# Designing a minibinder against 2-C-methyl-D-erythritol 4-phosphate cytidylyltransferase

The binder covers two helical stretches and a nearby loop on 2-C-methyl-D-erythritol 4-phosphate cytidylyltransferase from Pseudomonadota. One stretch presents a tryptophan and a glutamate beside small residues, the loop adds a proline, and the other stretch mixes alanines with aspartates and arginines. All structures and binding effects described here are inferred by computation rather than observed in experiments.

Target sequence: MPRHIALVPAAGSGSRFGAQMPKQYLPLAGQPLIRHALATLCAHPRIDRVVVALAPEDLYWQGFDWTALGPKLMPVHCGGASRAASVRNGLWEIAGWARPEDWVLVHDAARPCLSAAMLDTLIDTLADDPVGGLLAQKVADTLKRADGADRVEATVPRDAMWQAQTPQMFRLARLADALDRCPDVTDEASAIEAAGLRPRLVAAGAANLKVTWPEDMKLAELILQTQGTDA

Starting binder, 83 residues: MEEMRRRHNRLWRRGSYARKGKRRRLRELLGKLYSKFARIVVLSEEGKPDEELEEEFYRDLERLTERVDRVLEEQERGGGEED

Structure prediction before any mutation:
């Protein structure tokens, strides 16, 4: 049976926070931001390994104690100049011991509120899917397209519009091939789309937010409290 | 491919400051080899195997294996420090 391998790119700087310390190491509820997602992934019985793609020069990881997360955790200093490059390099590390048909779940370090139920839904929905897919959230608000002066050009219909989230789940060989052929993407699904395939959208909620701005930290903390997630 | 995996893992475990440039170059070459392998697998699954690509893969694998062996041998000659 194919394994499920989580890959967490973590080589970015988090420049929107303005700090020299990378965003994934900033505290959320007393632990580094990235630790929350890693704990959920490592504790999940259907996740076989959790690979973290760190910057080659990362000196922050060793300053934290990861032993409570257990033996699935696998930090590798293979990160690249972009998120896509870090993912591609991480896939190459995984290919060293994994099979082409194994599933890779690529997850943002800055989405700390991932839950076991979200993982179950994603894995169950995609188990027999020929392509793979991603967690996503249907757009709830009216969408506006802006002109070059930040004025409304048009209201865009929101029917069938979704905001992409992570994890994004694809077979190892398929994803590696897609990223090689389309290296300048912002997410994994985009590379699969460029290969002429159509990833499955799997519904998730606002709780799976990406911490992008400093104020998102407080919201993420409240969500973790209601989930009872242990960091 | 398994033999290259084992060699790659050894190089990563032996990382040292002095070998950083060679490790980066080897990672790039290994990545290109894995990219060809992934392409071969995808084409085979689609019923479109590419014999020329497979021949290129095995030639590249042989060249990379020789290069990795040379790097490891150089580290052994210079590496009494790692005992």
């Amino acid at each position: 049976m194919p394994r499920h391998i989580a890959l967490v790119p973590a080589a970015g700087s988090g420049s929107r926070f303005g700090a020299q310390m990378p965003k994934q190491y900033l505290p959320l509820a007393g632990q580094p931001l990235i630790r929350h997602a890693l704990a959920t992934l490592c504790a999940h019985p259907r996740i076989d390994r959790v690979v973290v793609a760190l910057a080659p020069e990362d000196l922050y990881w060793q300053g934290f104690d990861w032993t409570a997360l257990g033996p699935k955790l696998m930090p590798v200093h293979c990160g690249g100049a972009s998120r896509a490059a870090s993912v591609r390099n991480g896939l190459w590390e995984i290919a060293g011991w994994a099979r082409p048909e194994d599933w890779v779940l690529v997850h943002d370090a800055a989405r700390p509120c991932l839950s076991a139920a979200m993982l179950d839904t994603l894995i169950d929905t995609l188990a027999d899917d020929p392509v793979g897919g991603l967690l996503a959230q249907k757009v709830a608000d009216t969408l506006k397209r802006a002109d070059g002066a930040d004025r409304v050009e048009a209201t865009v219909p929101r029917d069938a519009m979704w905001q992409a989230q992570t994890p994004q789940m694809f077979r190892l060989a398929r994803l590696a091939d897609a990223l090689d052929r389309c290296p300048d993407v912002t997410d994994e699904a985009s590379a699969i789309e460029a290969a002429g395939l159509r990833p499955r959208l799997v519904a998730a909620g606002a709780a799976n937010l990406k911490v992008t701005w400093p104020e998102d930290m407080k919201l993420a903390e409240l969500i973790l409290q209601t989930q009872g997630t242990d960091a | 491919m398994e033999e290259m995996r084992r060699r790659h893992n050894r190089l990563w475990r032996r990382g040292s400051y002095a070998r950083k440039g060679k490790r980066r170059r080897l990672r790039e070459l290994l990545g290109k080899l894995y990219s060809k392998f992934a392409r071969i697998v995808v084409l085979s699954e689609e019923g479109k195997p590419d014999e020329e690509l497979e021949e290129e893969f095995y030639r590249d694998l042989e060249r990379l294996t020789e290069r990795v062996d040379r790097v490891l041998e150089e580290q052994e000659r210079g590496g009494g420090e790692e005992d």

At the start, the binder's first helix sets R5 against target A95 and G96, and W12 against target E93. Its second helix runs from R27, paired with target E93, to E46, paired with target R174. Each step makes one swap in the incumbent, the best design so far, and is compared with it.

## 1. S to N at position 35

When introduced into this binder, S to N at position 35 is predicted to impair binding. S35, on the second helix, hydrogen bonds to target D180. Asparagine can also donate a hydrogen bond, but its larger amide may not fit the same space. The variant has no reliable modelled pose, and serine stays.

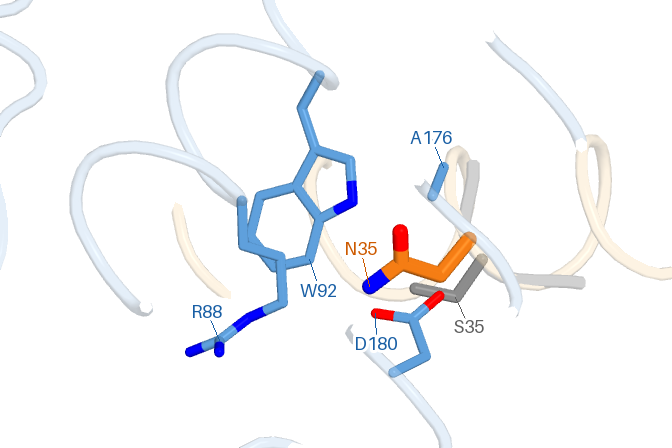
S to N at position 35, overlaid on the earlier pose near target R88, W92, A176 and D180, with the old side chain gray, the new one orange and target residues blue. Here and below, any dashes link polar atoms that lie close in one sampled model; the discussion ignores those that don't recur across predictions.

## 2. S to L at position 35

Once S to L at position 35 is made, the binder is expected to grip the target more loosely than the incumbent does. Leucine cannot replace the hydroxyl's bond to target D180, and it would put nonpolar bulk beside that charge. No dependable complex emerges to check this reading, and the swap is dropped.

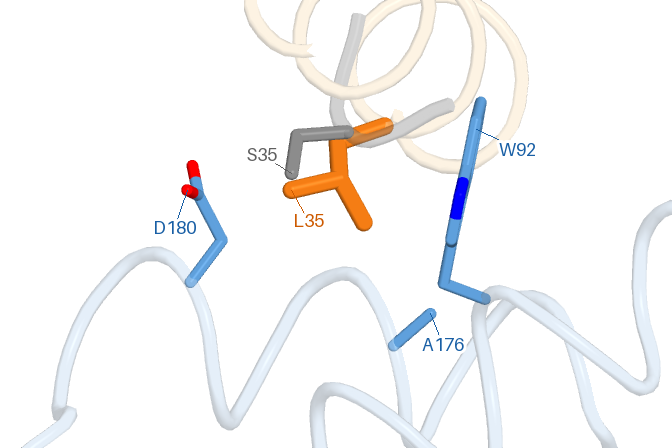
S to L at position 35, with target W92, A176 and D180.

## 3. E to I at position 45

The predicted effect of E to I at position 45 is negative. Binder E45, on the second helix, only grazes target R174, and the variant cannot be placed with confidence. So faint a contact explains little, though losing a negative charge near an arginine may matter. Glutamate is retained.

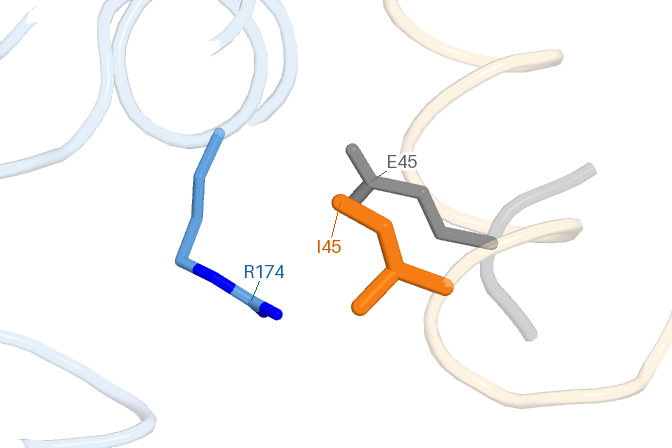
E to I at position 45, with target R174.

## 4. Y to H at position 34

Our model suggests that Y to H at position 34 hinders recognition of the target. Y34 lies on the second helix, resting against target W92 and A95. Histidine is smaller and more polar, so it probably covers this nonpolar patch less well, although its pose is uncertain. The starting design remains the incumbent.

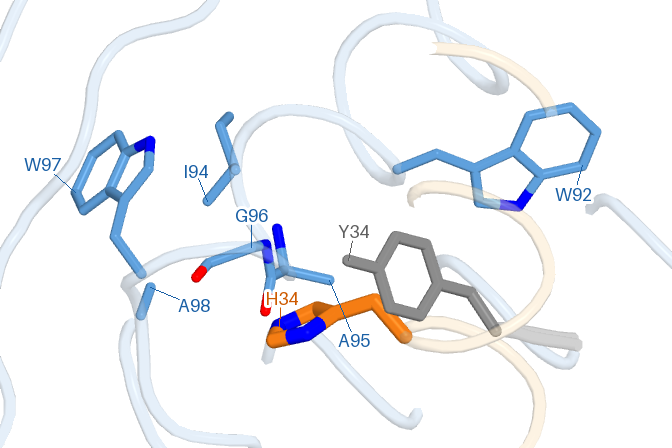
Y to H at position 34, overlaid on the earlier pose, with target W92, I94, A95, G96, W97 and A98.

## 5. Y to W at position 58

For Y to W at position 58, the predicted binding outlook is strongly positive. This position is on the binder's third helix, and neither ring makes a lasting contact with the target.

The changes appear elsewhere. Binder W12 now leans on target W92, Y34 reaches target A176, and S35 trades its hydrogen bond to target D180 for one to W92. The larger ring may adjust how the binder's helices sit together, but the contacts do not establish a cause. The W58 design becomes the incumbent.

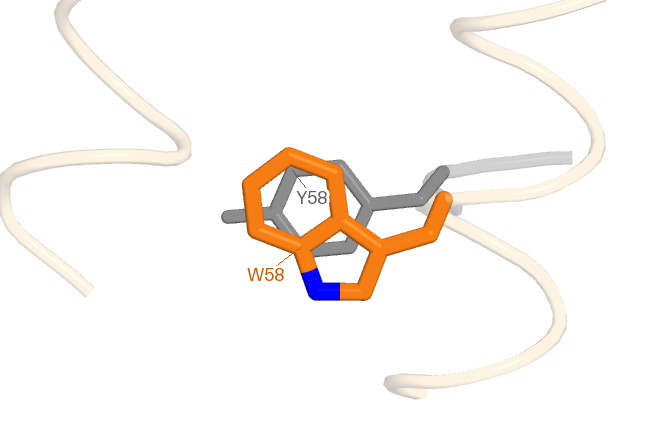
Y to W at position 58, with no target residue near enough to be drawn.

## 6. S to L at position 35, with W58 present

Introduced into the new incumbent, S to L at position 35 is predicted to impair binding severely. Serine now hydrogen bonds to target W92 while lying against D180. Leucine is larger and has no polar group for either neighbour, which may be why it again yields no credible pose. S35 is kept.

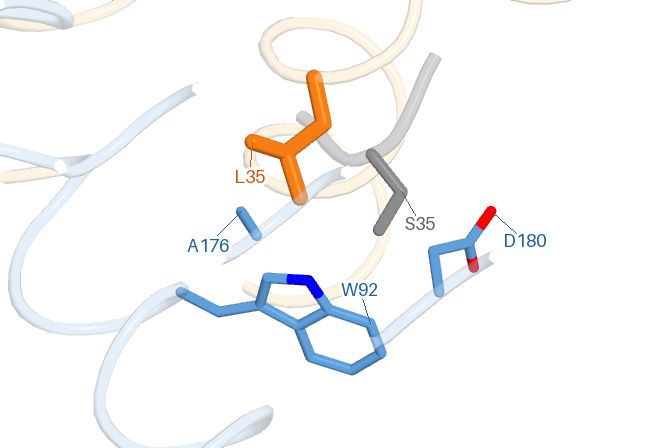
S to L at position 35, overlaid on the earlier pose, with target W92, A176 and D180.

## 7. R to Q at position 39

With R to Q at position 39, the binder is expected to hold the target far more loosely than the incumbent does. R39, on the second helix, forms a salt bridge with target D177 and lies along both D177 and R181, despite sharing the latter's charge. Glutamine is shorter and neutral, so it plausibly loses both reach and attraction to D177. Its complex is unresolved, and arginine stays.

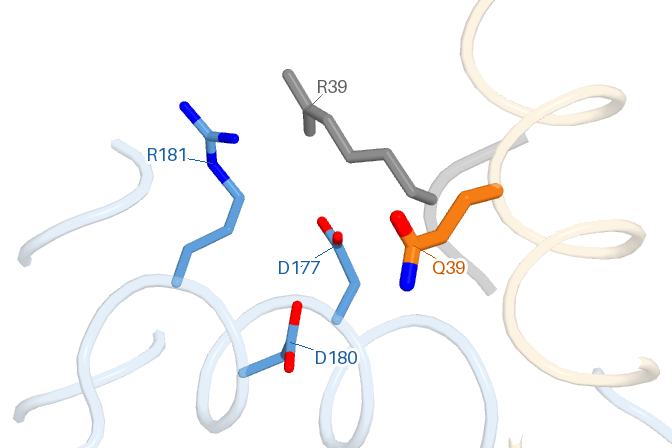
R to Q at position 39, overlaid on the earlier pose, with target D177, D180 and R181.

## 8. Y to L at position 34

The computed effect of Y to L at position 34 is strongly negative. In the incumbent, the tyrosine spans target W92, A95, L172 and A176, linking both helical stretches. Leucine is hydrophobic but lacks the ring's length and flat face, which suggests that nonpolar character alone is not enough. No trustworthy pose results, and the swap is discarded.

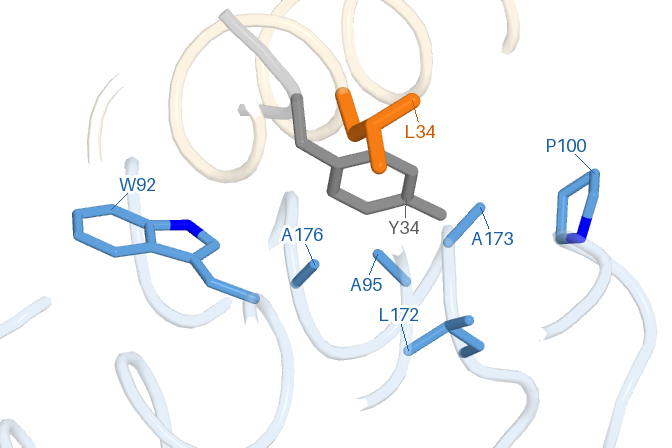
Y to L at position 34, overlaid on the earlier pose, with target W92, A95, P100, L172, A173 and A176.

## 9. K to R at position 32

Modelling suggests that K to R at position 32 greatly hinders recognition of the target. Binder K32, on the second helix, rests against target W92. Arginine keeps the charge and often pairs well with aromatic rings, so the old contact offers no clear explanation. Its broader tip might crowd the site, but there is no firm pose to show this. Lysine remains.

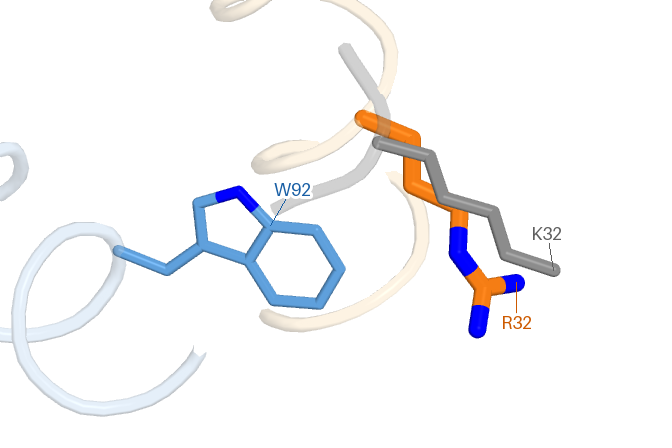
K to R at position 32, overlaid on the earlier pose, with target W92.

## 10. R to D at position 39

For R to D at position 39, the predicted outlook is strongly negative. The swap replaces the partner of target D177 with a short side chain of the same charge as D177. Repulsion there and at nearby D180 probably outweighs any attraction to target R181. The variant finds no convincing placement and is set aside.

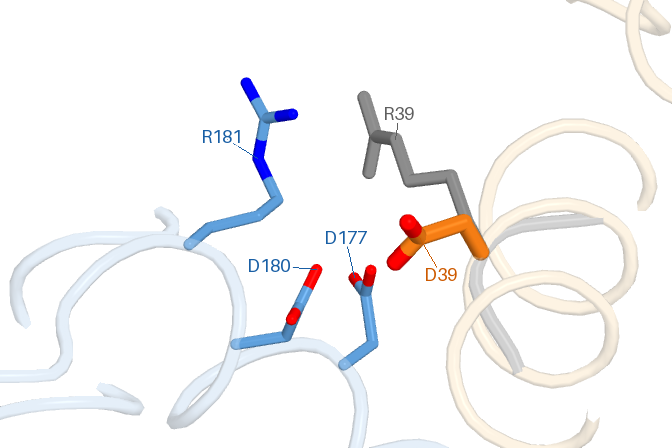
R to D at position 39, overlaid on the earlier pose, with target D177, D180 and R181.

## 11. W to Y at position 12

When introduced into this binder, W to Y at position 12 is predicted to weaken binding sharply. From the first helix, W12 covers target W92, E93 and G96. Tyrosine touches only E93, to which it hydrogen bonds.

Elsewhere, binder R5 settles on target G96 and S35 bonds to target D180, both contacts seen in the starting design. These additions apparently cannot make up for the tryptophan's broad coverage, and W12 stays.

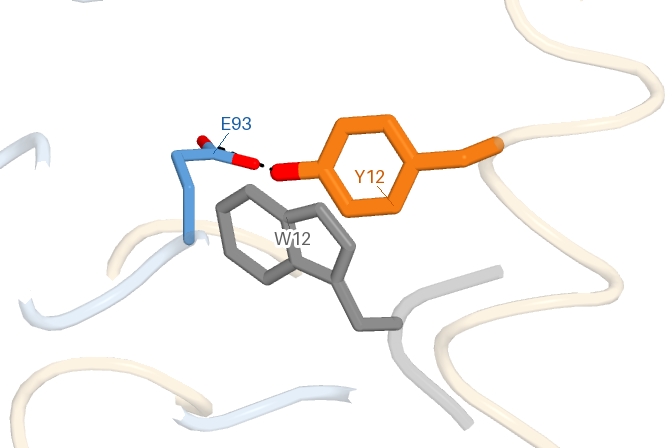
W to Y at position 12, with the old binder overlaid on the new pose beside target E93.

## 12. S to T at position 35

Once S to T at position 35 is made, the predicted grip is much looser than the incumbent's. Threonine keeps a hydroxyl that could bond to target W92, but adds a methyl group on a branch that helices tolerate less well. Its pose is uncertain. Since asparagine, leucine and threonine are all larger than serine, tight space between target W92 and D180 is a reasonable shared explanation. The incumbent stands.

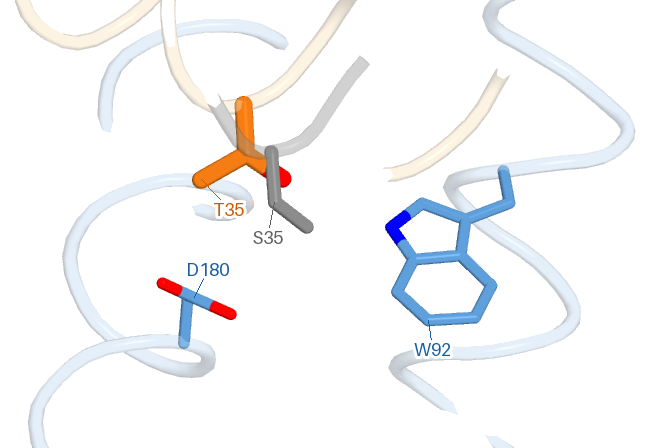
S to T at position 35, with target W92 and D180.

## 13. E to Y at position 28

The effect of E to Y at position 28 is computed to be strongly negative. Binder E28, on the second helix, just brushes target W92. A ring here could in principle stack on that tryptophan, yet no well-defined complex forms. The marginal old contact does not account for so large a loss. Glutamate is kept.

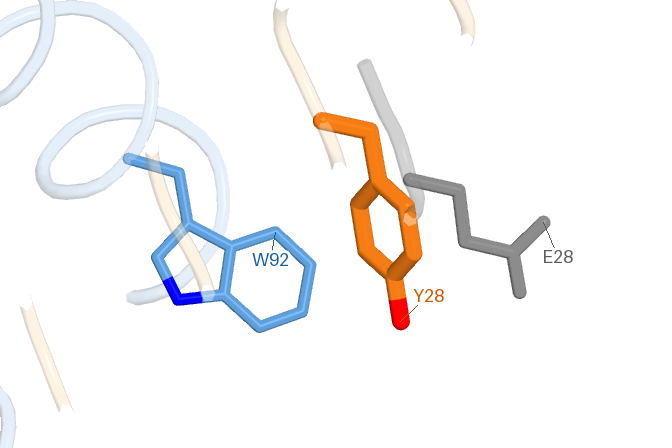
E to Y at position 28, overlaid on the earlier pose, with target W92.

## 14. H to W at position 8

Our model suggests that H to W at position 8 enhances recognition of the target. H8, one turn from W12 on the first helix, hardly reaches target A95, whereas tryptophan lies across both A95 and G96. These small residues leave the helix surface open, and a broad ring probably covers it better. W8 joins W58 in the incumbent.

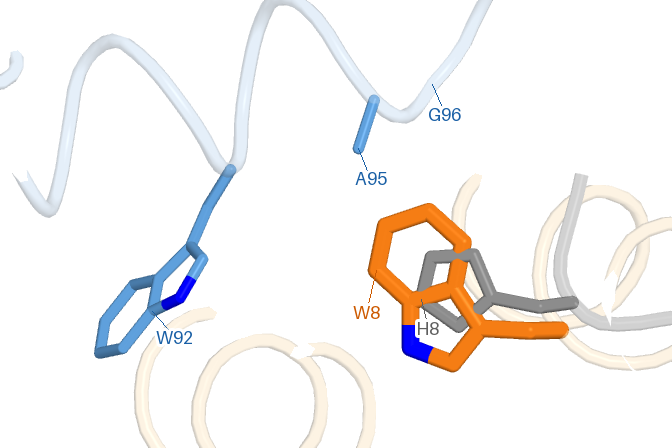
H to W at position 8, with target W92, A95 and G96.

## 15. R to K at position 39

For R to K at position 39, the predicted outlook is neutral. Lysine still lies along target D177 and R181, with its charge close to R181, but the salt bridge to D177 is gone. Taken with the glutamine and aspartate results, this suggests that a long, positive side chain matters more than that particular bridge. With no clear gain, the incumbent keeps R39.

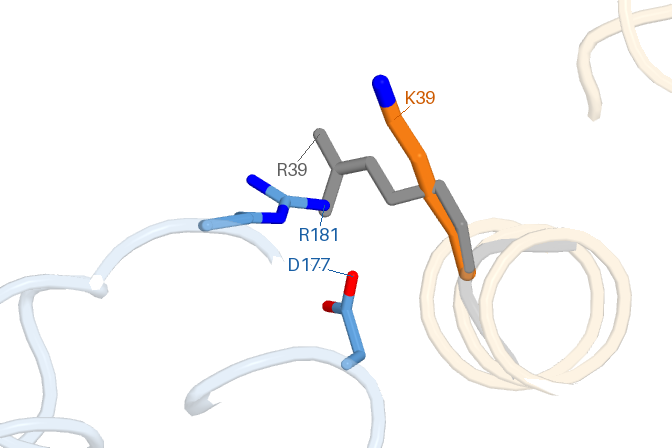
R to K at position 39, with target D177 and R181.

## 16. Y to I at position 34

Placed in this binder, Y to I at position 34 is predicted to impair binding. Tyrosine touches target W92, A95 and A176, while isoleucine retains only W92. Binder K32 also loses its contact with W92. As with histidine and leucine, a shorter side chain seems unable to span the patch, so tyrosine stays.

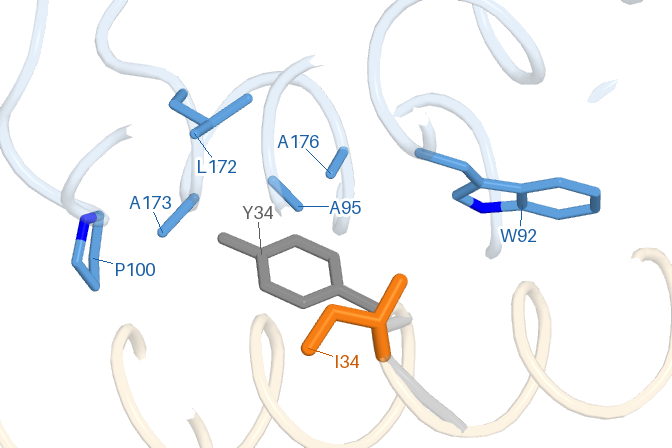
Y to I at position 34, with target W92, A95, P100, L172, A173 and A176.

## The resulting design

The best design carries two swaps, Y to W at position 58 and H to W at position 8. It is predicted to bind far better than the starting design, and its interface is modelled with confidence.

Final sequence: MEEMRRRWNRLWRRGSYARKGKRRRLRELLGKLYSKFARIVVLSEEGKPDEELEEEFWRDLERLTERVDRVLEEQERGGGEED

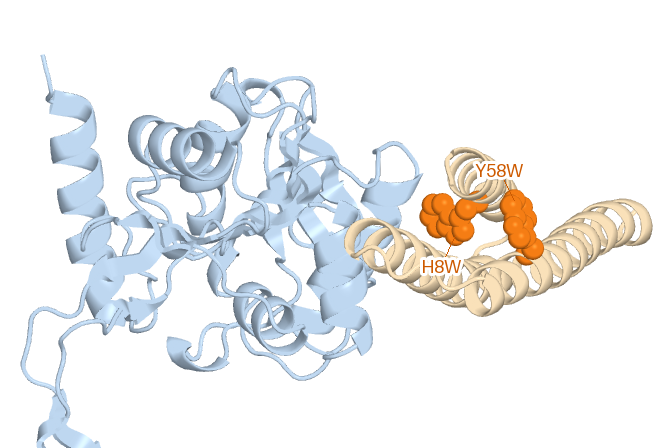
The whole final complex, with the target pale blue, the binder pale orange and the side chains that differ from the start as orange spheres.

## What this target wants from a binder

The predictions favor broad aromatic side chains over the target surface from W92 to G96. Tryptophan suits binder positions 8 and 12, and tyrosine at 34 reaches from that surface to target A176. Target W92 is a hub, also receiving contact from binder K32 and hydrogen bonds from S35 and the G31 backbone. Away from the interface, tryptophan is favored at 58, probably for an indirect reason.

On the other helical stretch, the predictions favor arginine or lysine at binder position 39, beside target D177. Binder E45 and E46 pair with target R174 in the final model, and R27 pairs with target E93. Binder F37, A38, V41 and V42 supply nonpolar contact across target P100, A173, R174 and D177. Of these supporting positions, only 45 is tested.

The modelled results argue against enlarging S35, shrinking W12 or Y34, and removing or reversing the charge at 39. They also disfavor tyrosine at 28, arginine at 32 and isoleucine at 45, so even a light contact or a conservative swap deserves care on this surface.